How can a small protein grip a surface that is partly oily and partly charged? The site here, on a LuxR family transcriptional regulator from Micromonospora, mixes alanine, valine, leucine and isoleucine with several arginines. Nonpolar groups gain from being covered, while charged groups need water or a partner.

Target sequence: MTTPTTTDVPTIAPADLIAVRLLAEGYTVFQIARKLNVGESAMCMRLSRMRDRIAARTNAHAIVILARAGQLDLRERTR

Starting 90-residue minibinder: SDNLSPEERAVKAFYRVLTEVIIKQLEKGSPLSVDEVKKIIKKEFKKNKVKASKKDLLKIFEKHFGAPEGAETEADQILLLIKKALEKLQ

Predicted starting complex, target first:
């Protein structure tokens, strides 16, 4: 019964994983955009496209999917 | 000191709850109980100075997390567990 949870979830770009980790730490999309030096609208579009790639309904759903797939280690803090 | 609105504090706390539930379920190897999640919620709400009615907190959770009525995926199951724990918070 050892089905890997990562086999069907596309690998998300490192830059998008940084944004998702910041969401998991409780930052707003506006704060994340400022931290990553991007426009807020561009940040929203990147997160929306990321959600579509993994079939996530919300950013919170995306966090669970990516953590279960092993792409996101929630024990690490973003620097 | 802190520029977060009451809703932003709640959302921040909910993301922290989600993170802790995921970590602890991975460590445990099985789903957490409702009581275990309630303890995490109380801890994170205190840390983040969350001050809102349960009715408002449920609205905020549904708006940002889209807590499903069904539990078709493991992700849905975790979100539903958090919603259930929030509903039973005193």
């Amino acid at each position: 019964m050892t089905t890997p949870t990562t086999t069907d979830v596309p690998t998300i770009a490192p830059a998008d994983l940084i944004a998702v980790r910041l969401l998991a730490e409780g930052y707003t999309v506006f704060q994340i955009a400022r931290k990553l030096n991007v426009g807020e609208s561009a940040m929203c579009m990147r997160l929306s496209r990321m959600r579509d790639r993994i079939a996530a309904r919300t950013n919170a759903h995306a966090i669970v999917i990516l953590a279960r797939a092993g792409q996101l280690d929630l024990r690490e803090r973003t620097r | 000191s802190d520029n977060l609105s009451p809703e932003e504090r709640a959302v921040k706390a909910f993301y922290r709850v989600l993170t802790e539930v995921i970590i602890k379920q991975l460590e445990k190897g099985s789903p957490l109980s409702v009581d275990e999640v309630k303890k995490i919620i109380k801890k994170e709400f205190k840390k983040n100075k969350v001050k809102a009615s349960k009715k408002d907190l449920l609205k905020i959770f549904e708006k940002h997390f889209g807590a499903p009525e069904g539990a078709e995926t493991e992700a849905d199951q975790i979100l539903l567990l958090i919603k259930k724990a929030l509903e039973k918070l005193q």

Every structure and binding verdict here comes from computation, not measurement. Mutations are always in the binder, and each variant is built on and compared with the incumbent, the best design so far.

## Variant 1

Problem: If I22→H in helix 1 and A75→R in helix 4 were adopted, would they be worth keeping?

Solution: No, predicted binding declines sharply. I22 covers the target's V64 and L74, and A75 meets its H61 and V64. The variant has no reliable placement. Polar groups may suit this patch poorly, though neither mutation is isolated.

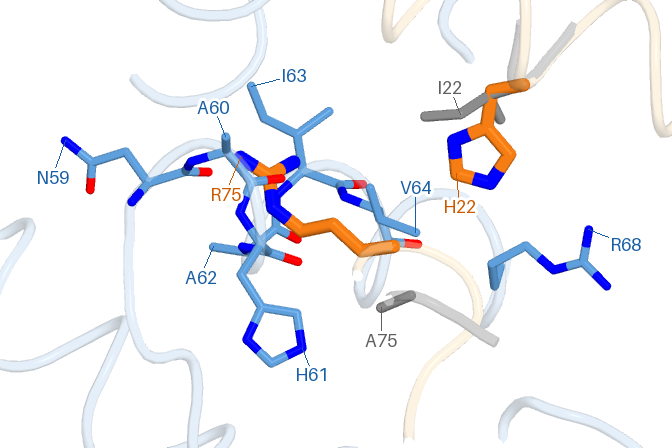
I22→H and A75→R overlaid on the earlier pose near target H61 and V64, with old side chains gray, new ones orange and target residues blue. In every panel, a dashed line is a polar contact in that particular model; the description keeps to bonds found in a majority of the models.

## Variant 2

Problem: What verdict would you give I22→L with A75→D?

Solution: Strongly unfavourable; predicted binding plunges. Again the complex cannot be modelled with confidence. Leucine stays nonpolar, so a charge beside the target's V64 is the likelier culprit, but the altered shape at 22 could matter too.

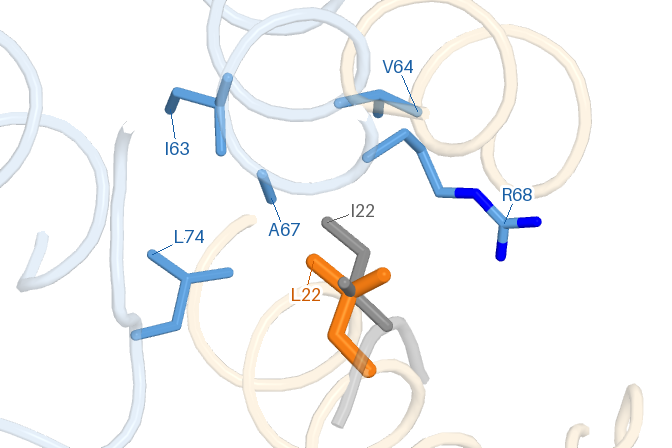
I22→L overlaid on the earlier pose near target V64 and L74.

## Variant 3

Problem: Can Y15→E with I22→F, both in helix 1, out-bind the incumbent?

Solution: No, it is predicted to fall far short. Y15 lies against the target's L23 and I63, which a short, charged glutamate would probably cover badly. With no dependable pose, the two mutations' effects cannot be separated.

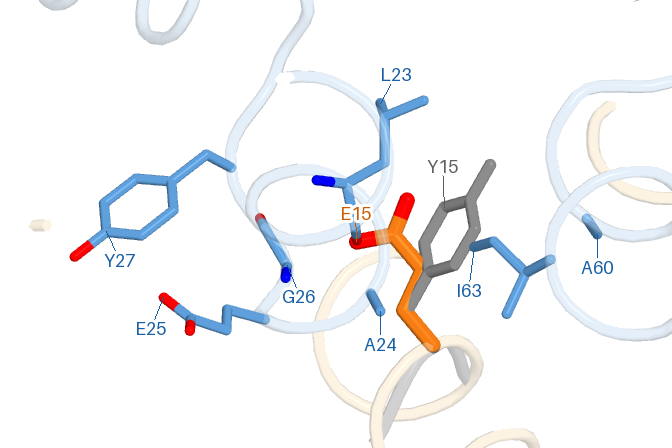
Y15→E overlaid on the earlier pose near target L23 and I63.

## Variant 4

Problem: Would R16→A in helix 1 be worth keeping?

Solution: Not especially; predicted binding barely changes. Alanine gives up arginine's contact with the target's E25, while binder L26 gains one with target R68. The long side chain appears dispensable here.

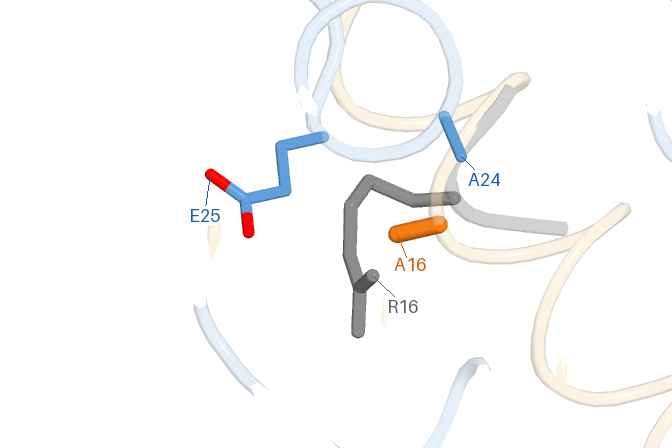
R16→A beside target A24 and E25.

## Variant 5

Problem: How would you judge E72→D, in a loop?

Solution: Favourable; predicted binding goes up, and this becomes the incumbent. Neither acid touches the target consistently, so contacts do not explain the gain.

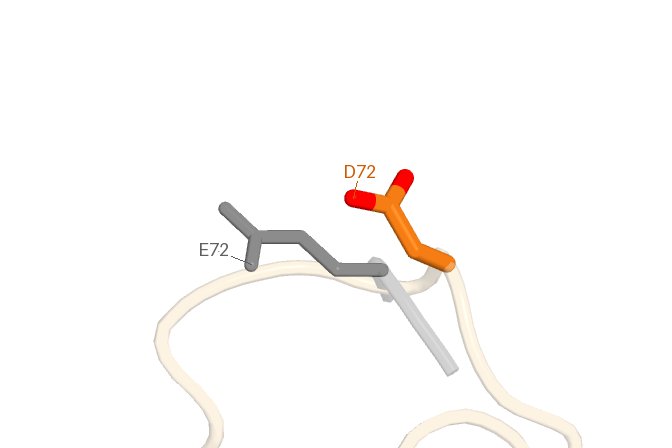
E72→D, with no target residue close enough to draw.

## Variant 6

Problem: Can I22→E with L26→I, both in helix 1, beat the incumbent?

Solution: No, it trails badly in the prediction. L26 only grazes the target's R68 and R75, whereas I22 covers its V64 and L74. No convincing pose emerges, plausibly because burying a carboxylate is costly, although both mutations remain suspects.

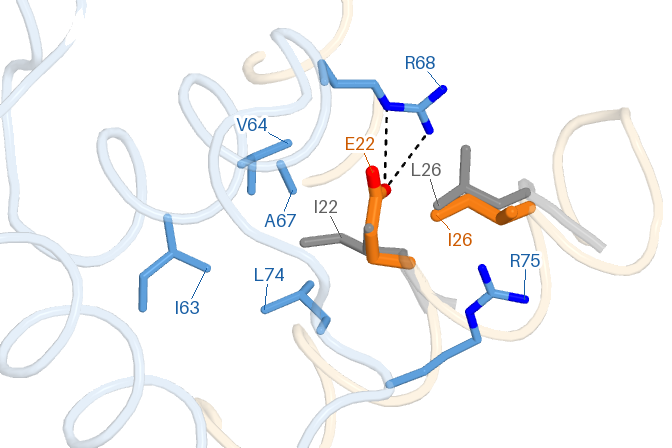
I22→E and L26→I overlaid on the earlier pose near target V64, R68, L74 and R75.

## Variant 7

Problem: Would H64→F in helix 3, with E69→D in a loop, be worth adopting?

Solution: Not especially; computed binding hardly moves. Either ring merely brushes the target's T58, and neither acid has a lasting partner, so the interface changes little.

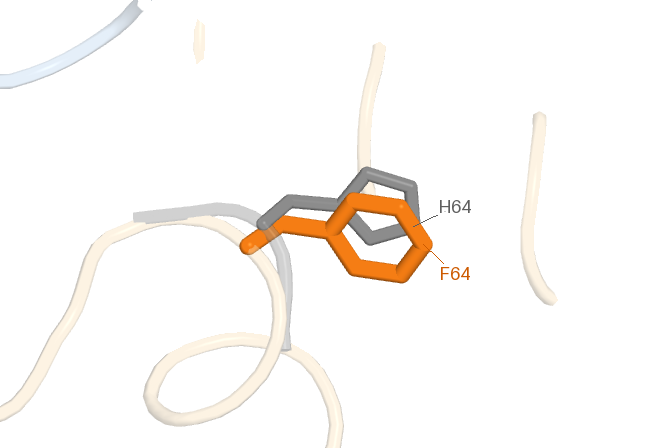
H64→F, with no target residue within drawing range.

## Variant 8

Problem: What is your verdict on D76→G in helix 4?

Solution: Unfavourable; predicted binding goes down. Glycine loses the salt bridge to the target's R57 and may also loosen the helix. A new bridge from binder E20 to target R77 apparently fails to compensate.

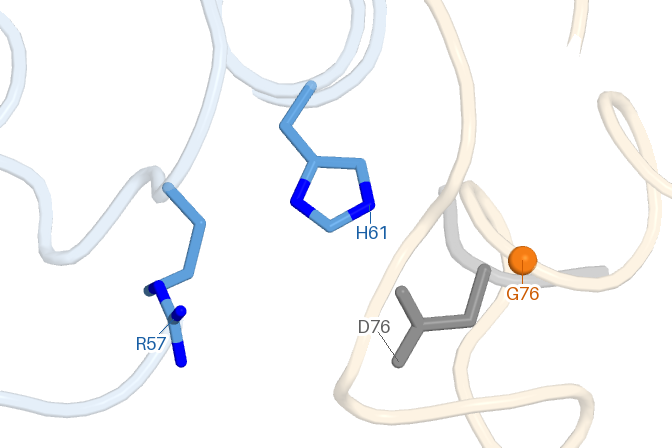
D76→G beside target R57 and H61.

## Variant 9

Problem: Can L18→Q in helix 1 out-bind the incumbent?

Solution: No, the prediction is roughly a tie. Leucine touches the target's A60, I63 and V64. Glutamine loses I63 but keeps the others and hydrogen-bonds to the A60 backbone, which may offset the cost of its polarity.

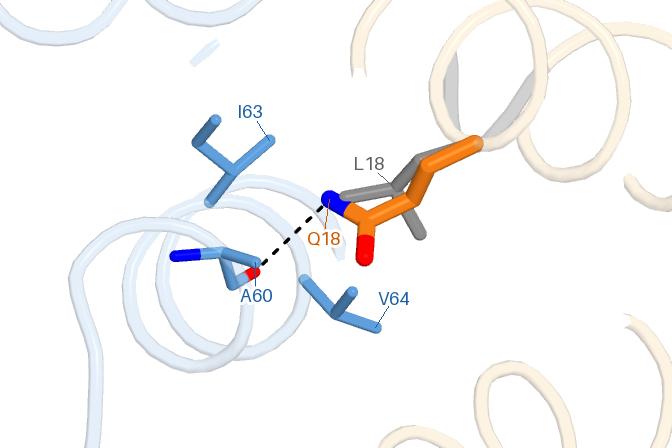
L18→Q beside target A60, I63 and V64.

## Variant 10

Problem: If Y15→L were adopted, would it be worth keeping?

Solution: No, predicted binding declines steeply. Tyrosine spans the target's L23, A60 and I63, while leucine contacts only its G26. Being nonpolar is seemingly not enough here; the ring's reach and flat face probably matter.

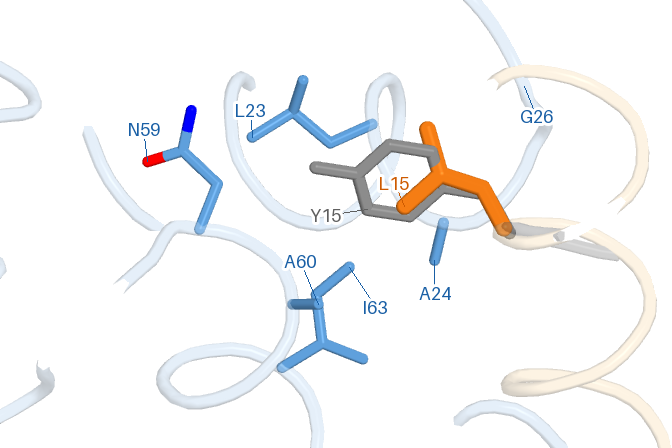
Y15→L among target L23, G26, A60 and I63.

## Variant 11

Problem: What verdict would you give I22→F alone?

Solution: Favourable; predicted binding rises, giving a new incumbent. Phenylalanine keeps the target's V64 and L74 and adds A67 and R68, probably filling space that isoleucine leaves open. In helix 4, binder E74 shifts its packing from target R68 to V64, D76 hydrogen-bonds to target H61, and L79 meets target A60. This points to Y15→E as the trouble in variant 3.

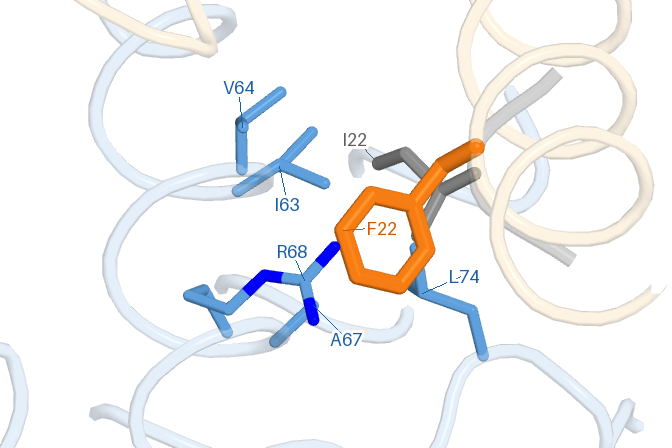
I22→F among target V64, A67, R68 and L74.

## Variant 12

Problem: Can T19→V in helix 1, with E44→Q in helix 2, outdo the incumbent?

Solution: Yes, it is predicted to, and both mutations carry forward. Valine, threonine's nonpolar lookalike, trades a hydrogen bond to the target's A24 backbone for packing on A24, and keeps target L74. Binder R16 takes over that bond, and binder E27 pairs with target R75. Binder Y15, I78 and L79 lose contact with target L23, V64 and A60, respectively. Position 44 has no steady contact either way, making valine the likelier, though unproven, contributor.

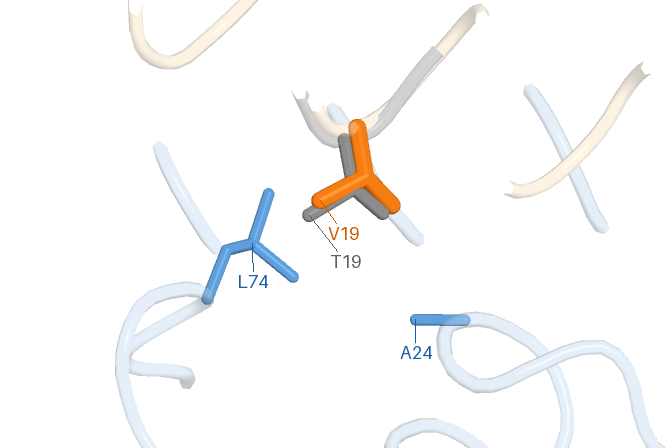
T19→V beside target A24 and L74.

## Variant 13

Problem: Would K12→R in helix 1 be worth keeping?

Solution: Not especially; predicted binding stays level. Both long, positive side chains rest on the target's G26, and arginine finds no extra partner.

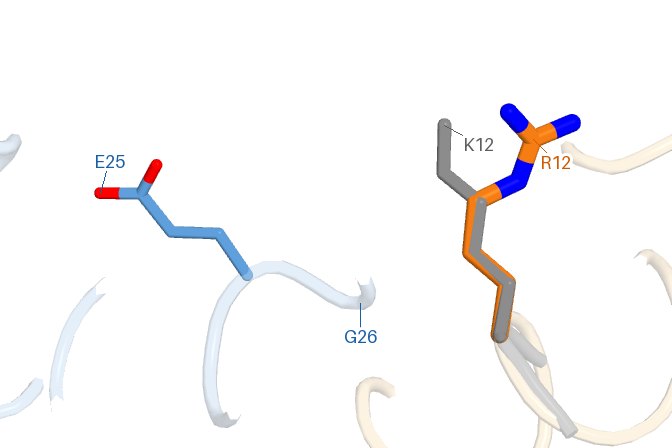
K12→R beside target E25 and G26.

## Variant 14

Problem: How would you rate L26→M in helix 1 with L79→I in helix 4?

Solution: Favourable; computed binding goes up, and the pair joins the incumbent. L79 skims the target's A60 and H61, whereas isoleucine settles against H61. L26 skims target R68 and R75, and methionine only R75. Closer packing at 79 may help, but neither mutation is tested alone.

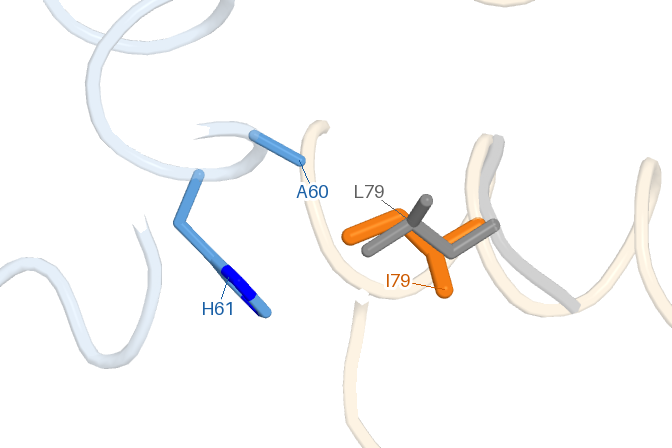
L79→I beside target A60 and H61.

## Variant 15

Problem: Can I23→E in helix 1, with E74→D in helix 4, out-bind the incumbent?

Solution: No, it falls short in the prediction. Binder position 23 still touches the target's L74 and R75, but now sets a charge beside leucine without gaining a salt bridge. The shorter D74 keeps the bridge to target R68 but shifts its packing there from target V64. Either could cost binding, even though binder Y15 regains target L23.

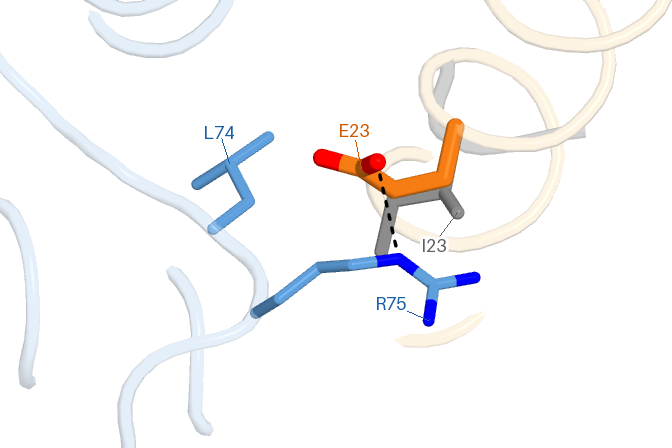
I23→E beside target L74 and R75.

## Variant 16

Problem: Would Y15→R with R16→D be worth adopting?

Solution: No, predicted binding drops heavily. In the incumbent, Y15 covers the target's N59, A60 and I63, and R16 engages its A24 and E25. The variant has no trustworthy pose. Losing the ring fits earlier results at 15, though aspartate might also repel target E25.

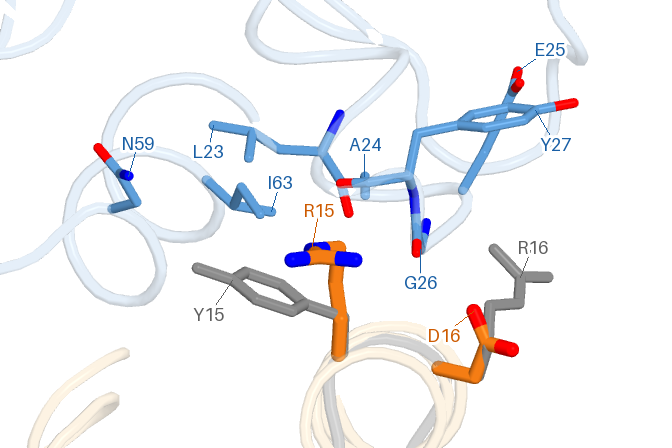
Y15→R and R16→D overlaid on the earlier pose near target A24, E25, N59 and I63.

## Variant 17

Problem: What verdict would you give K49→G, in a loop?

Solution: Neutral; predicted binding is flat. Neither residue has a steady target contact, and the loop seems to tolerate glycine's flexibility.

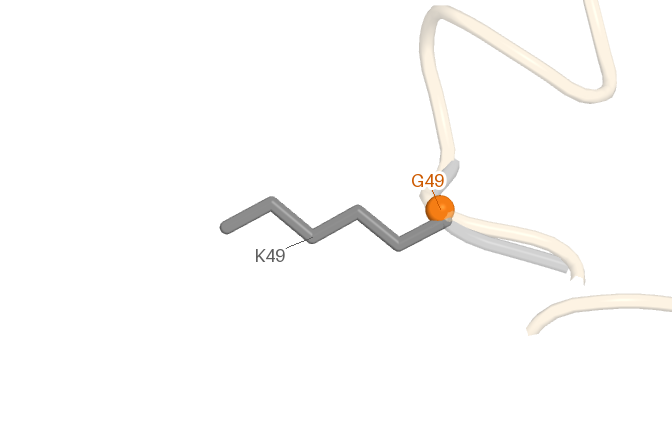
K49→G, with no target residue near enough to show.

## Variant 18

Problem: Can E27→Q in helix 1, with D76→N in helix 4, beat the incumbent?

Solution: No, it is predicted to fall short. The amides preserve shape but remove charge, and the salt bridges to the target's R75 and R57 both vanish. N76 still hydrogen-bonds to target H61. Elsewhere, binder P68 meets target R57, and binder E74 moves its packing from target V64 to R68. The lost bridges probably explain the decline, in unknown shares.

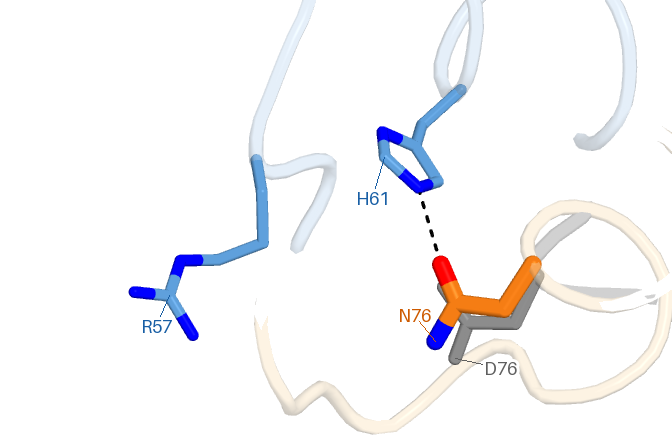
D76→N beside target R57 and H61.

## What the target wants

The best design is variant 14, which carries T19→V, I22→F, L26→M, E44→Q, E72→D and L79→I. It is predicted to bind far better than the start, with a confidently modelled interface.

Final sequence: SDNLSPEERAVKAFYRVLVEVFIKQMEKGSPLSVDEVKKIIKKQFKKNKVKASKKDLLKIFEKHFGAPEGADTEADQIILLIKKALEKLQ

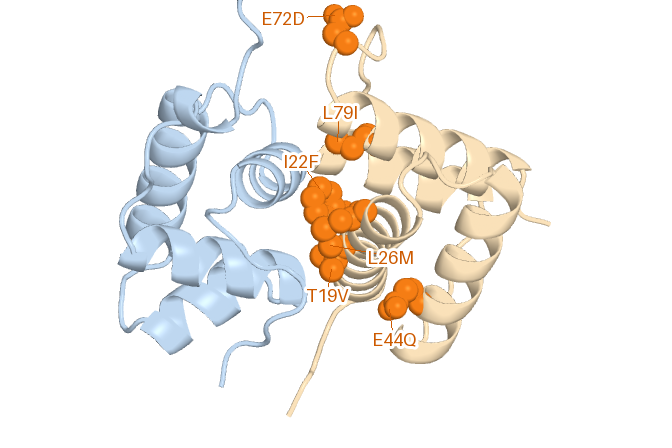
The final complex, with the target pale blue, the binder pale orange and side chains that differ from the start as orange spheres.

The predictions favour a largely nonpolar face on binder helix 1. Its clearest needs are tyrosine at 15, over the target's N59, A60 and I63, and phenylalanine at 22, over the target's V64, A67, R68 and L74. Binder V19 and I23 add cover on target L74, while in helix 4, A75, I78 and I79 cover target H61 and V64 between them. Around this core, the predictions favour acids facing arginines: binder D76 with target R57 and, on less direct evidence, binder E27 and E74 with target R75 and R68.

Binder positions 12, 16 and 18 each tolerate the single substitution tried. The modelled results argue against replacing the ring at 15 or removing the charge at 76. More tentatively, since these mutations come only in pairs, they argue against polar side chains at 22 and charges at 23 or 75.